The target was a histidine phosphotransferase from Paracoccaceae.

Target sequence: MTDPAQQLAALVGSRLCHDLISPIGAIGNGVELMALDPRPKPAEIALLADSVASANARLRFFRIAFGVATQGQSTSRIEIVPLLGDLYRTGRIAVDWTSPVDLSRAEVKLAFLLILCAEHAIPTGGNIKVVHDDNGWHITAASPRLRHDSALWSLLDTPFGGPEVEPAQVQFPLAGLMLDHLARRVTVDVALTNLTISF

Starting nanobody, numbered sequentially along the chain: EVQLVESGGGVVQPGRSLRLSCAASGFTFSTYNMHWVRQAPGKGLEWIGWIARRGLKAYNPSLKSLVTISRDDSTNTLYLQMNSLRAEDTAIYYCAREYPGGSEGTLDYWGKGTLVTVSS

In silico complex, binder last:
């Protein structure tokens, strides 16, 4: 007998711990190596700095995606674009963000949750393009190999009463709840090498 | 016992439209995601699309301009509307139920299918 909201909170906690353990561990290892050999090595310092920047970017991203978003709050593209640049600078996925300067905090939270959903559709990597314009929000994941798990994506429609999710999939029911909160309809358009989410 | 029965197939001329039905029984239809799949003669299975419980849909990109999936929970019926039919749309059309316990969208029950033949 598990309360669905309490279960989601636990899943979010597990997701945060899982995704932050690795970069924090890398930072710790780098510090230990420098302590063993105190001679300055520019490549080791650069790698450590990269690990710190990555950990900070991930934490800032999760604060927006999983944190509280009150209707009427605003945020800025000026904060968002550098955050996404830091988070996705290395790795298999590149993210491109195009929007007005002033943005709804609640809509940005939903967009970030949908970026995480889009990542699931491109397991081998690719590009995610986020556009907010007069026609609404459009998040496009592009890759030679698309994965579309109908059970997970149906959670955007019905966030409870469907399949249970792992911590790595918590973005799906959270995005569904956020869509309901904002009274927004979502569409998912699957093409040969891309998938577009619109709200 | 779970049953899915497709109907509405037959011989149609190219360019015409056809609506297929899938009558569901033996389970709570309104709580399941549903799929349409087809198999052309001598070919493998080709996924057409799915519909979630409150109407969120996605389609095979190669077919999305030609098909519309809908559901009527009051009659436990799944529909596939096909427009501008072509000879290559000749196939056996199946409805299928999505297994709710996995993250893969596995289809656990299938109908026997209904044959659609598009010919002059």
């Amino acid at each position: 007998m598990t309360d669905p909201a309490q279960q989601l909170a636990a899943l979010v906690g597990s997701r945060l711990c899982h995704d932050l353990i690795s970069p924090i561990g890398a930072i710790g290892n780098g510090v230990e190596l420098m302590a063993l050999d105190p001679r300055p090595k520019p490549a080791e310092i650069a790698l450590l700095a990269d690990s710190v920047a990555s950990a900070n970017a991930r934490l800032r991203f999760f604060r927006i995606a999983f944190g509280v978003a009150t209707q009427g709050q605003s945020t800025s593209r000026i904060e968002i674009v550098p955050l996404l640049g830091d988070l996705y600078r290395t790795g298999r996925i590149a993210v491109d963000w195009t929007s007005p300067v002033d943005l709804s905090r609640a809509e940005v939270k939903l967009a970030f949750l949908l970026i995480l959903c889009a990542e699931h559709a491109i397991p081998t990597g690719g590009n995610i393009k986020v556009v907010h314009d007069d026609n609404g929000w459009h998040i496009t994941a592009a890759s030679p190999r698309l994965r579309h798990d109908s059970a997970l994506w149906s959670l955007l429609d019905t966030p409870f009463g469907g399949p249970e999710v792992e911590p790595a999939q918590v973005q799906f029911p959270l995005a569904g709840l956020m869509l309901d909160h904002l009274a927004r309809r979502v569409t998912v358009d699957v093409a040969l090498t891309n998938l577009t989410i619109s709200f | 016992e779970v049953q899915l029965v497709e109907s509405g197939g037959g011989v149609v001329q190219p360019g015409r439209s056809l609506r297929l039905s899938c009558a569901a029984s033996g389970f709570t239809f309104s709580t399941y995601n549903m799929h349409w799949v087809r198999q052309a003669p001598g070919k493998g299975l080709e996924w057409i699309g799915w519909i979630a419980r409150r109407g969120l849909k996605a389609y095979n990109p190669s077919l999305k301009s030609l098909v519309t999936i809908s559901r009527d929970d009051s009659t436990n019926t799944l529909y596939l509307q096909m427009n501008s039919l072509r000879a290559e749309d000749t196939a056996i059309y199946y409805c299928a139920r999505e297994y709710p316990g996995g993250s893969e969208g596995t289809l656990d029950y299938w109908g026997k299918g209904t044959l659609v033949t598009v010919s002059s």

All structures and binding outcomes described here were predicted by computation rather than measured.

## Trial 1: W50F

With W50F, the binder's engagement with the target was predicted to be severely impaired. In CDR2, W50 had hydrogen-bonded to target H148 and rested against H148, S150, W153 and S154. The variant could not be placed reliably, perhaps because phenylalanine offers a smaller ring and no hydrogen-bond donor.

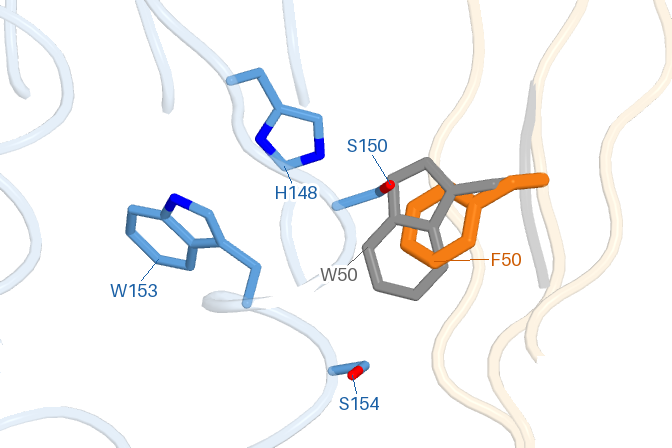
W50F overlaid on the baseline pose, with the old side chain in gray, the new in orange, and target H148, S150, W153 and S154 in blue. In every panel, a dashed line is a polar contact in that particular model; a bond that most other predictions lack is treated as absent in the text.

## Trial 2: L56G

According to the model, L56G probably weakened recognition greatly. This CDR2 leucine had lain against target D157, V186, T187 and V188. Glycine removes that nonpolar surface and loosens the backbone, either of which could explain why no convincing complex emerged.

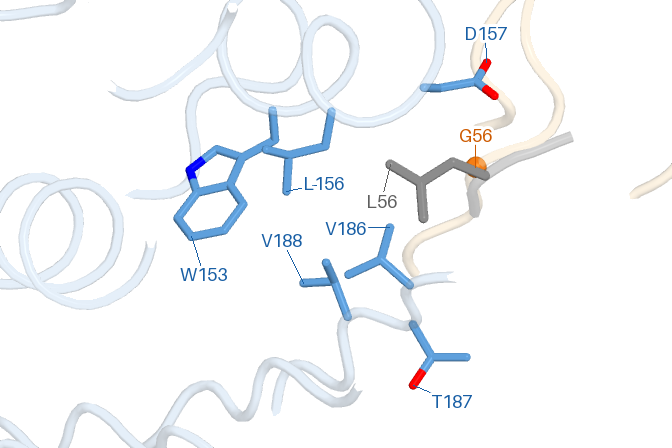
L56G overlaid on the baseline pose, near target D157 and V186 to V188.

## Trial 3: G102S

The G102S variant appeared, in prediction, to bind more strongly than the baseline and replaced it. Both glycine and serine at this CDR3 position only grazed target A151 and P163, while binder R54 lost its salt bridge to target D157. These contacts did not explain the gain.

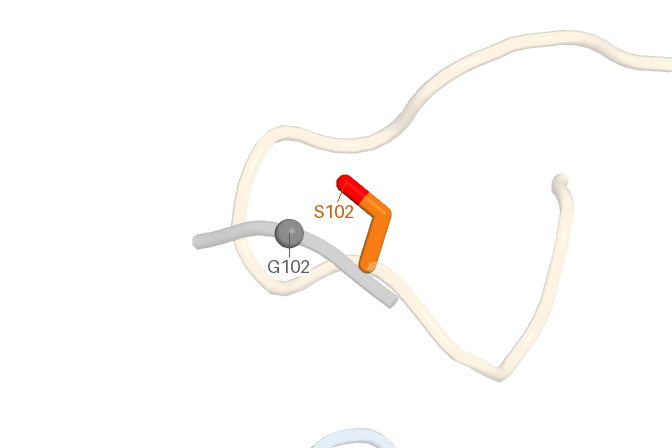
G102S, with no target residue close enough to be drawn.

## Trial 4: P100K

The result of P100K was improved predicted binding, and the mutation was carried forward with G102S. Like the proline, the new CDR3 lysine made only marginal contact with target G161, G162 and P163. Its positive charge or freer backbone may have helped, but no new interaction was evident.

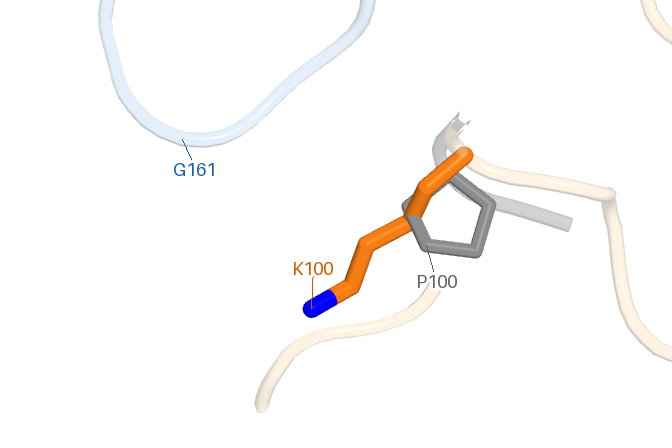
P100K beside target G161.

## Trial 5: R54V

Set against the G102S/P100K baseline, R54V fell far short in predicted binding. In CDR2, R54 had leaned on target D157, shared backbone-mediated hydrogen bonds with it and formed a salt bridge with D180. Short, uncharged valine cannot form that bridge, a plausible reason why the binding mode became uncertain.

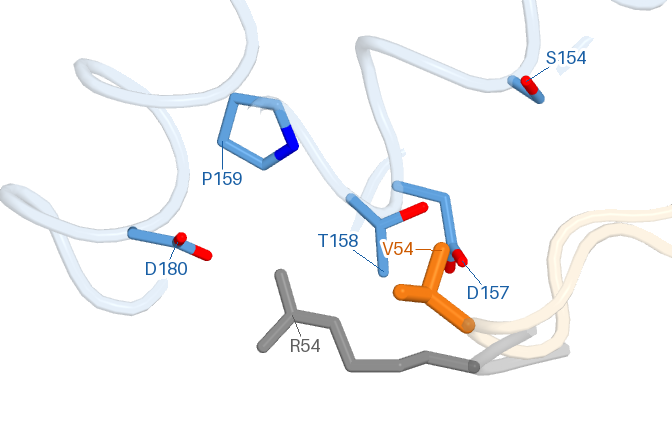
R54V overlaid on the baseline pose, near target D157, T158 and D180.

## Trial 6: R54N

When the binder took on R54N, its engagement was expected to be far weaker. No dependable pose was obtained. Asparagine can form hydrogen bonds, but polarity alone apparently could not replace the reach and charge that arginine had presented to target D180.

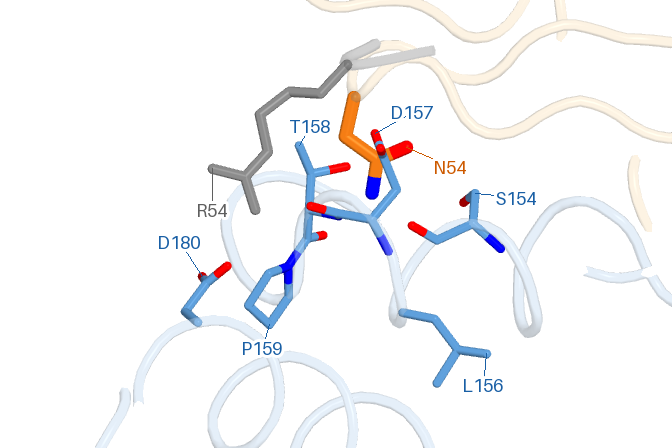
R54N overlaid on the baseline pose, near target D157, P159 and D180.

## Trial 7: W50T

The model indicated that W50T probably caused a large loss of recognition. The variant's position on the target was unresolved. Threonine has a hydrogen-bonding group, but it was presumably too small to cover the surface from target H148 to S154 as tryptophan had.

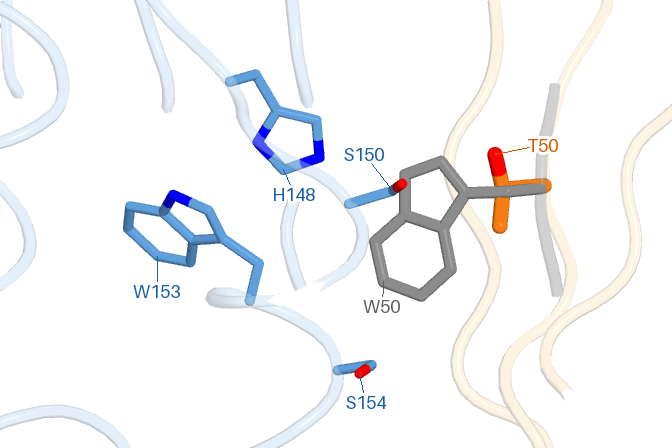
W50T overlaid on the baseline pose, near target H148, S150, W153 and S154.

## Trial 8: R54H

It seemed from the prediction that the R54H variant bound much less strongly than the baseline. It found no well-defined orientation. Histidine is shorter than arginine and mostly uncharged at neutral pH, so it was probably a poor partner for target D180.

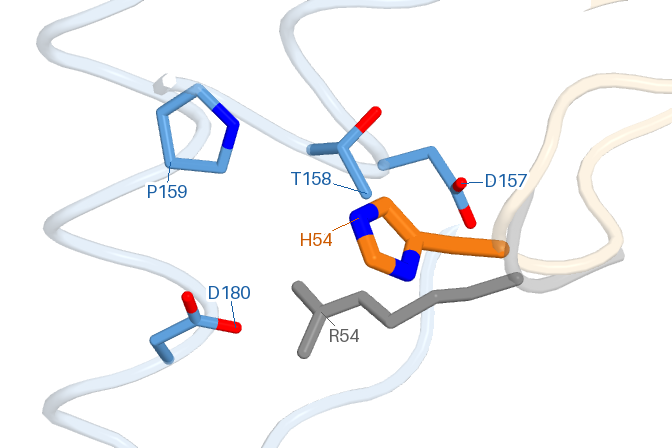
R54H overlaid on the baseline pose, near target D157, T158, P159 and D180.

## Trial 9: K100E

For K100E, the computed outcome was much poorer binding. Binder K100 had only brushed target G161 to P163, so direct contacts did not account for the lack of a credible complex. The ranking of lysine above proline, and both above glutamate, was consistent with a longer-range charge effect near a site bearing several aspartates.

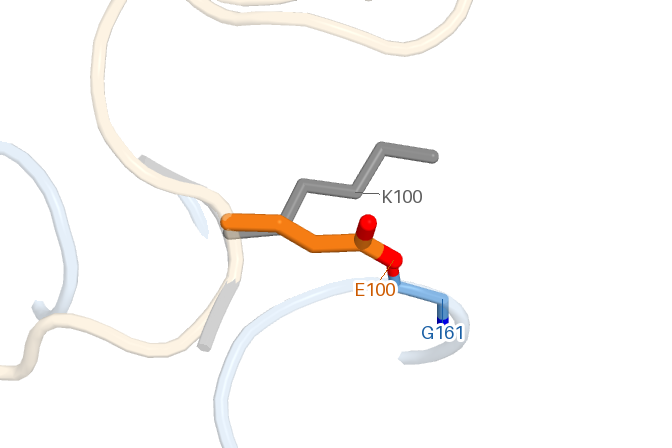
K100E overlaid on the baseline pose, beside target G161.

## Trial 10: R54L

R54L underperformed the baseline by a wide margin in the predictions. Leucine offered nonpolar bulk to set against target D157 but no charge for D180, and the variant could not be positioned with confidence. Together with valine, asparagine and histidine, it suggested that this site needed a long, positively charged side chain.

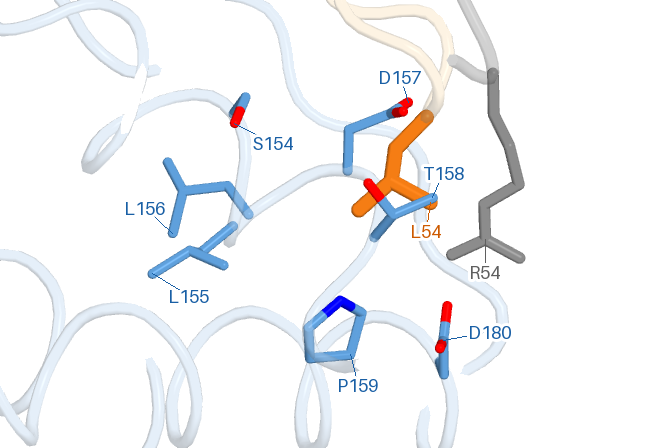
R54L overlaid on the baseline pose, near target S154 to P159 and D180.

## Trial 11: G55H

Introducing G55H was predicted to impair engagement sharply. This CDR2 glycine had made only slight contact with target D157, yet its replacement left no trustworthy pose. The contacts offered little explanation, although the loop may have required a backbone conformation or tight clearance suited to glycine.

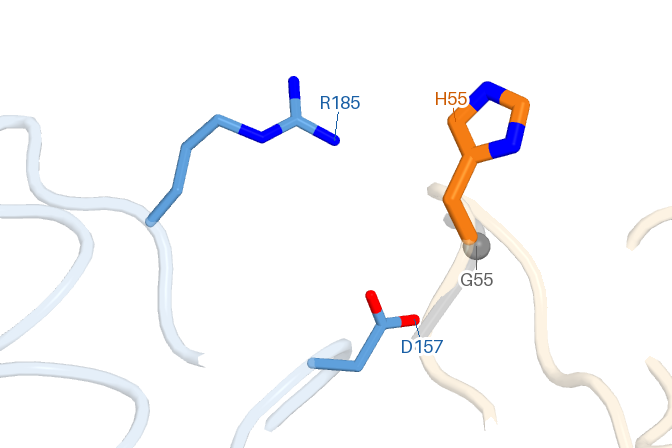
G55H overlaid on the baseline pose, near target D157 and R185.

## Trial 12: R53P

Per the model, R53P probably enhanced recognition, and it joined the baseline. In CDR2, R53 had contacted target T158 and formed hydrogen bonds through its own backbone to D157 and to the backbone of F160. Proline kept only the T158 contact, but the backbone of binder G55 gained a hydrogen bond to target D157. The rigid ring may have held the loop in a shape whose benefit outweighed the lost bonds.

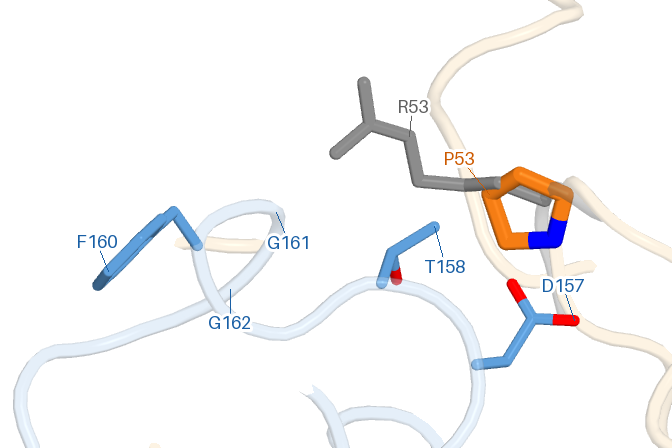
R53P beside target D157, T158 and F160 to G162.

## Trial 13: W50Q

The W50Q variant appeared in the model to bind far more weakly than the new baseline. Glutamine could in principle hydrogen-bond to target H148 as tryptophan had, but no reliable arrangement was found. As with phenylalanine and threonine, loss of the broad indole ring was the likely cause.

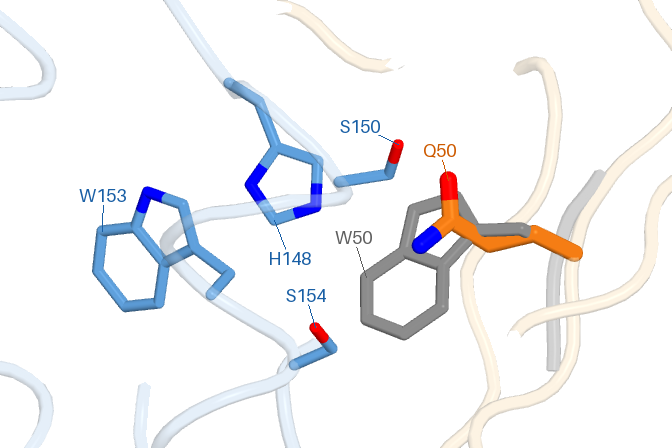
W50Q overlaid on the baseline pose, near target H148, S150, W153 and S154.

## Trial 14: G101S

On balance, G101S left predicted binding about the same, and it was not retained. Glycine and serine at this CDR3 position both merely skimmed target P163, suggesting room for a small side chain but little for it to do.

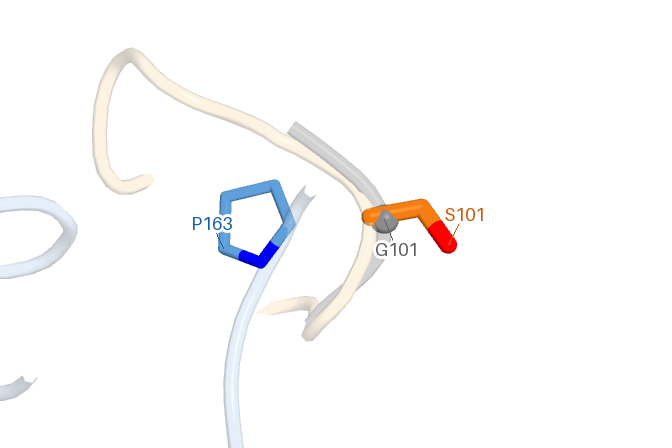
G101S beside target P163.

## Trial 15: S102I

Compared with the baseline, S102I ranked far lower in predicted binding. The CDR3 serine had lightly touched target A151 and P163, whereas isoleucine maintained no consistent contact. So small a loss hardly explained the outcome, but a bulky, branched side chain may have disturbed a loop that accommodated glycine and serine.

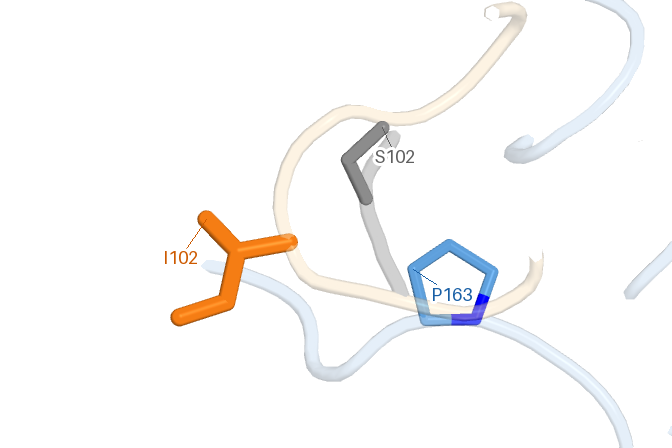
S102I beside target P163.

## Trial 16: L56F

With L56F in place, engagement was expected to be greatly reduced. Phenylalanine kept the backbone hydrogen bond to target D157 and the contacts with D157, V186 and V188, gaining W153 and L156 while losing T187. Reaching additional residues therefore did not ensure a better design. Given the glycine result, the site seemed to prefer the intermediate size and aliphatic shape of leucine.

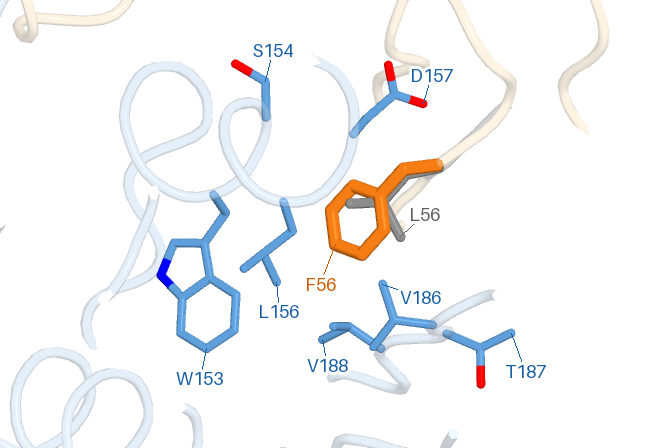
L56F among target W153, L156, D157 and V186 to V188.

## The final design and the target's preferences

The best design in the series carried R53P/P100K/G102S and was predicted to bind far better than the starting nanobody, with a confidently modelled interface.

Final sequence: EVQLVESGGGVVQPGRSLRLSCAASGFTFSTYNMHWVRQAPGKGLEWIGWIAPRGLKAYNPSLKSLVTISRDDSTNTLYLQMNSLRAEDTAIYYCAREYKGSSEGTLDYWGKGTLVTVSS

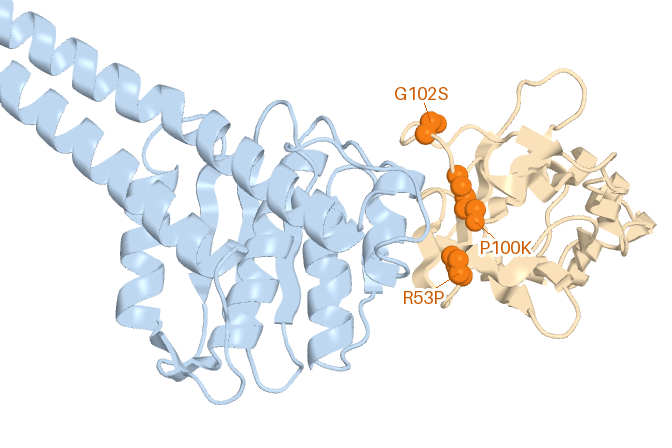
The whole final complex, with the target in pale blue, the binder in pale orange and the side chains of R53P/P100K/G102S as orange spheres.

The predictions favored an interface carried by CDR2. They called for tryptophan at binder position 50 against target H148, S150, W153 and S154, a long, cationic arginine at 54 for D157 and D180, and a medium-sized leucine at 56 against V186 to V188. Proline at 53 and glycine at 55 were also preferred, possibly because they presented the loop's backbone to target D157.

Binder N33 and E98 added hydrogen bonds to the target helix, and A58 contacted target H148. In the framework, P61 lay against target V190 to L192 and K64 formed a salt bridge with D189. None of these binder positions was varied, so their importance remained untested.

In CDR3, the predictions favored lysine at 100 and a small, polar serine at 102 despite their scant contacts, and accepted glycine or serine at 101. They argued against a smaller side chain at 50, a shorter, neutral one at 54, added bulk at 55, glycine or phenylalanine at 56, a negative charge at 100 and a bulky hydrophobic residue at 102.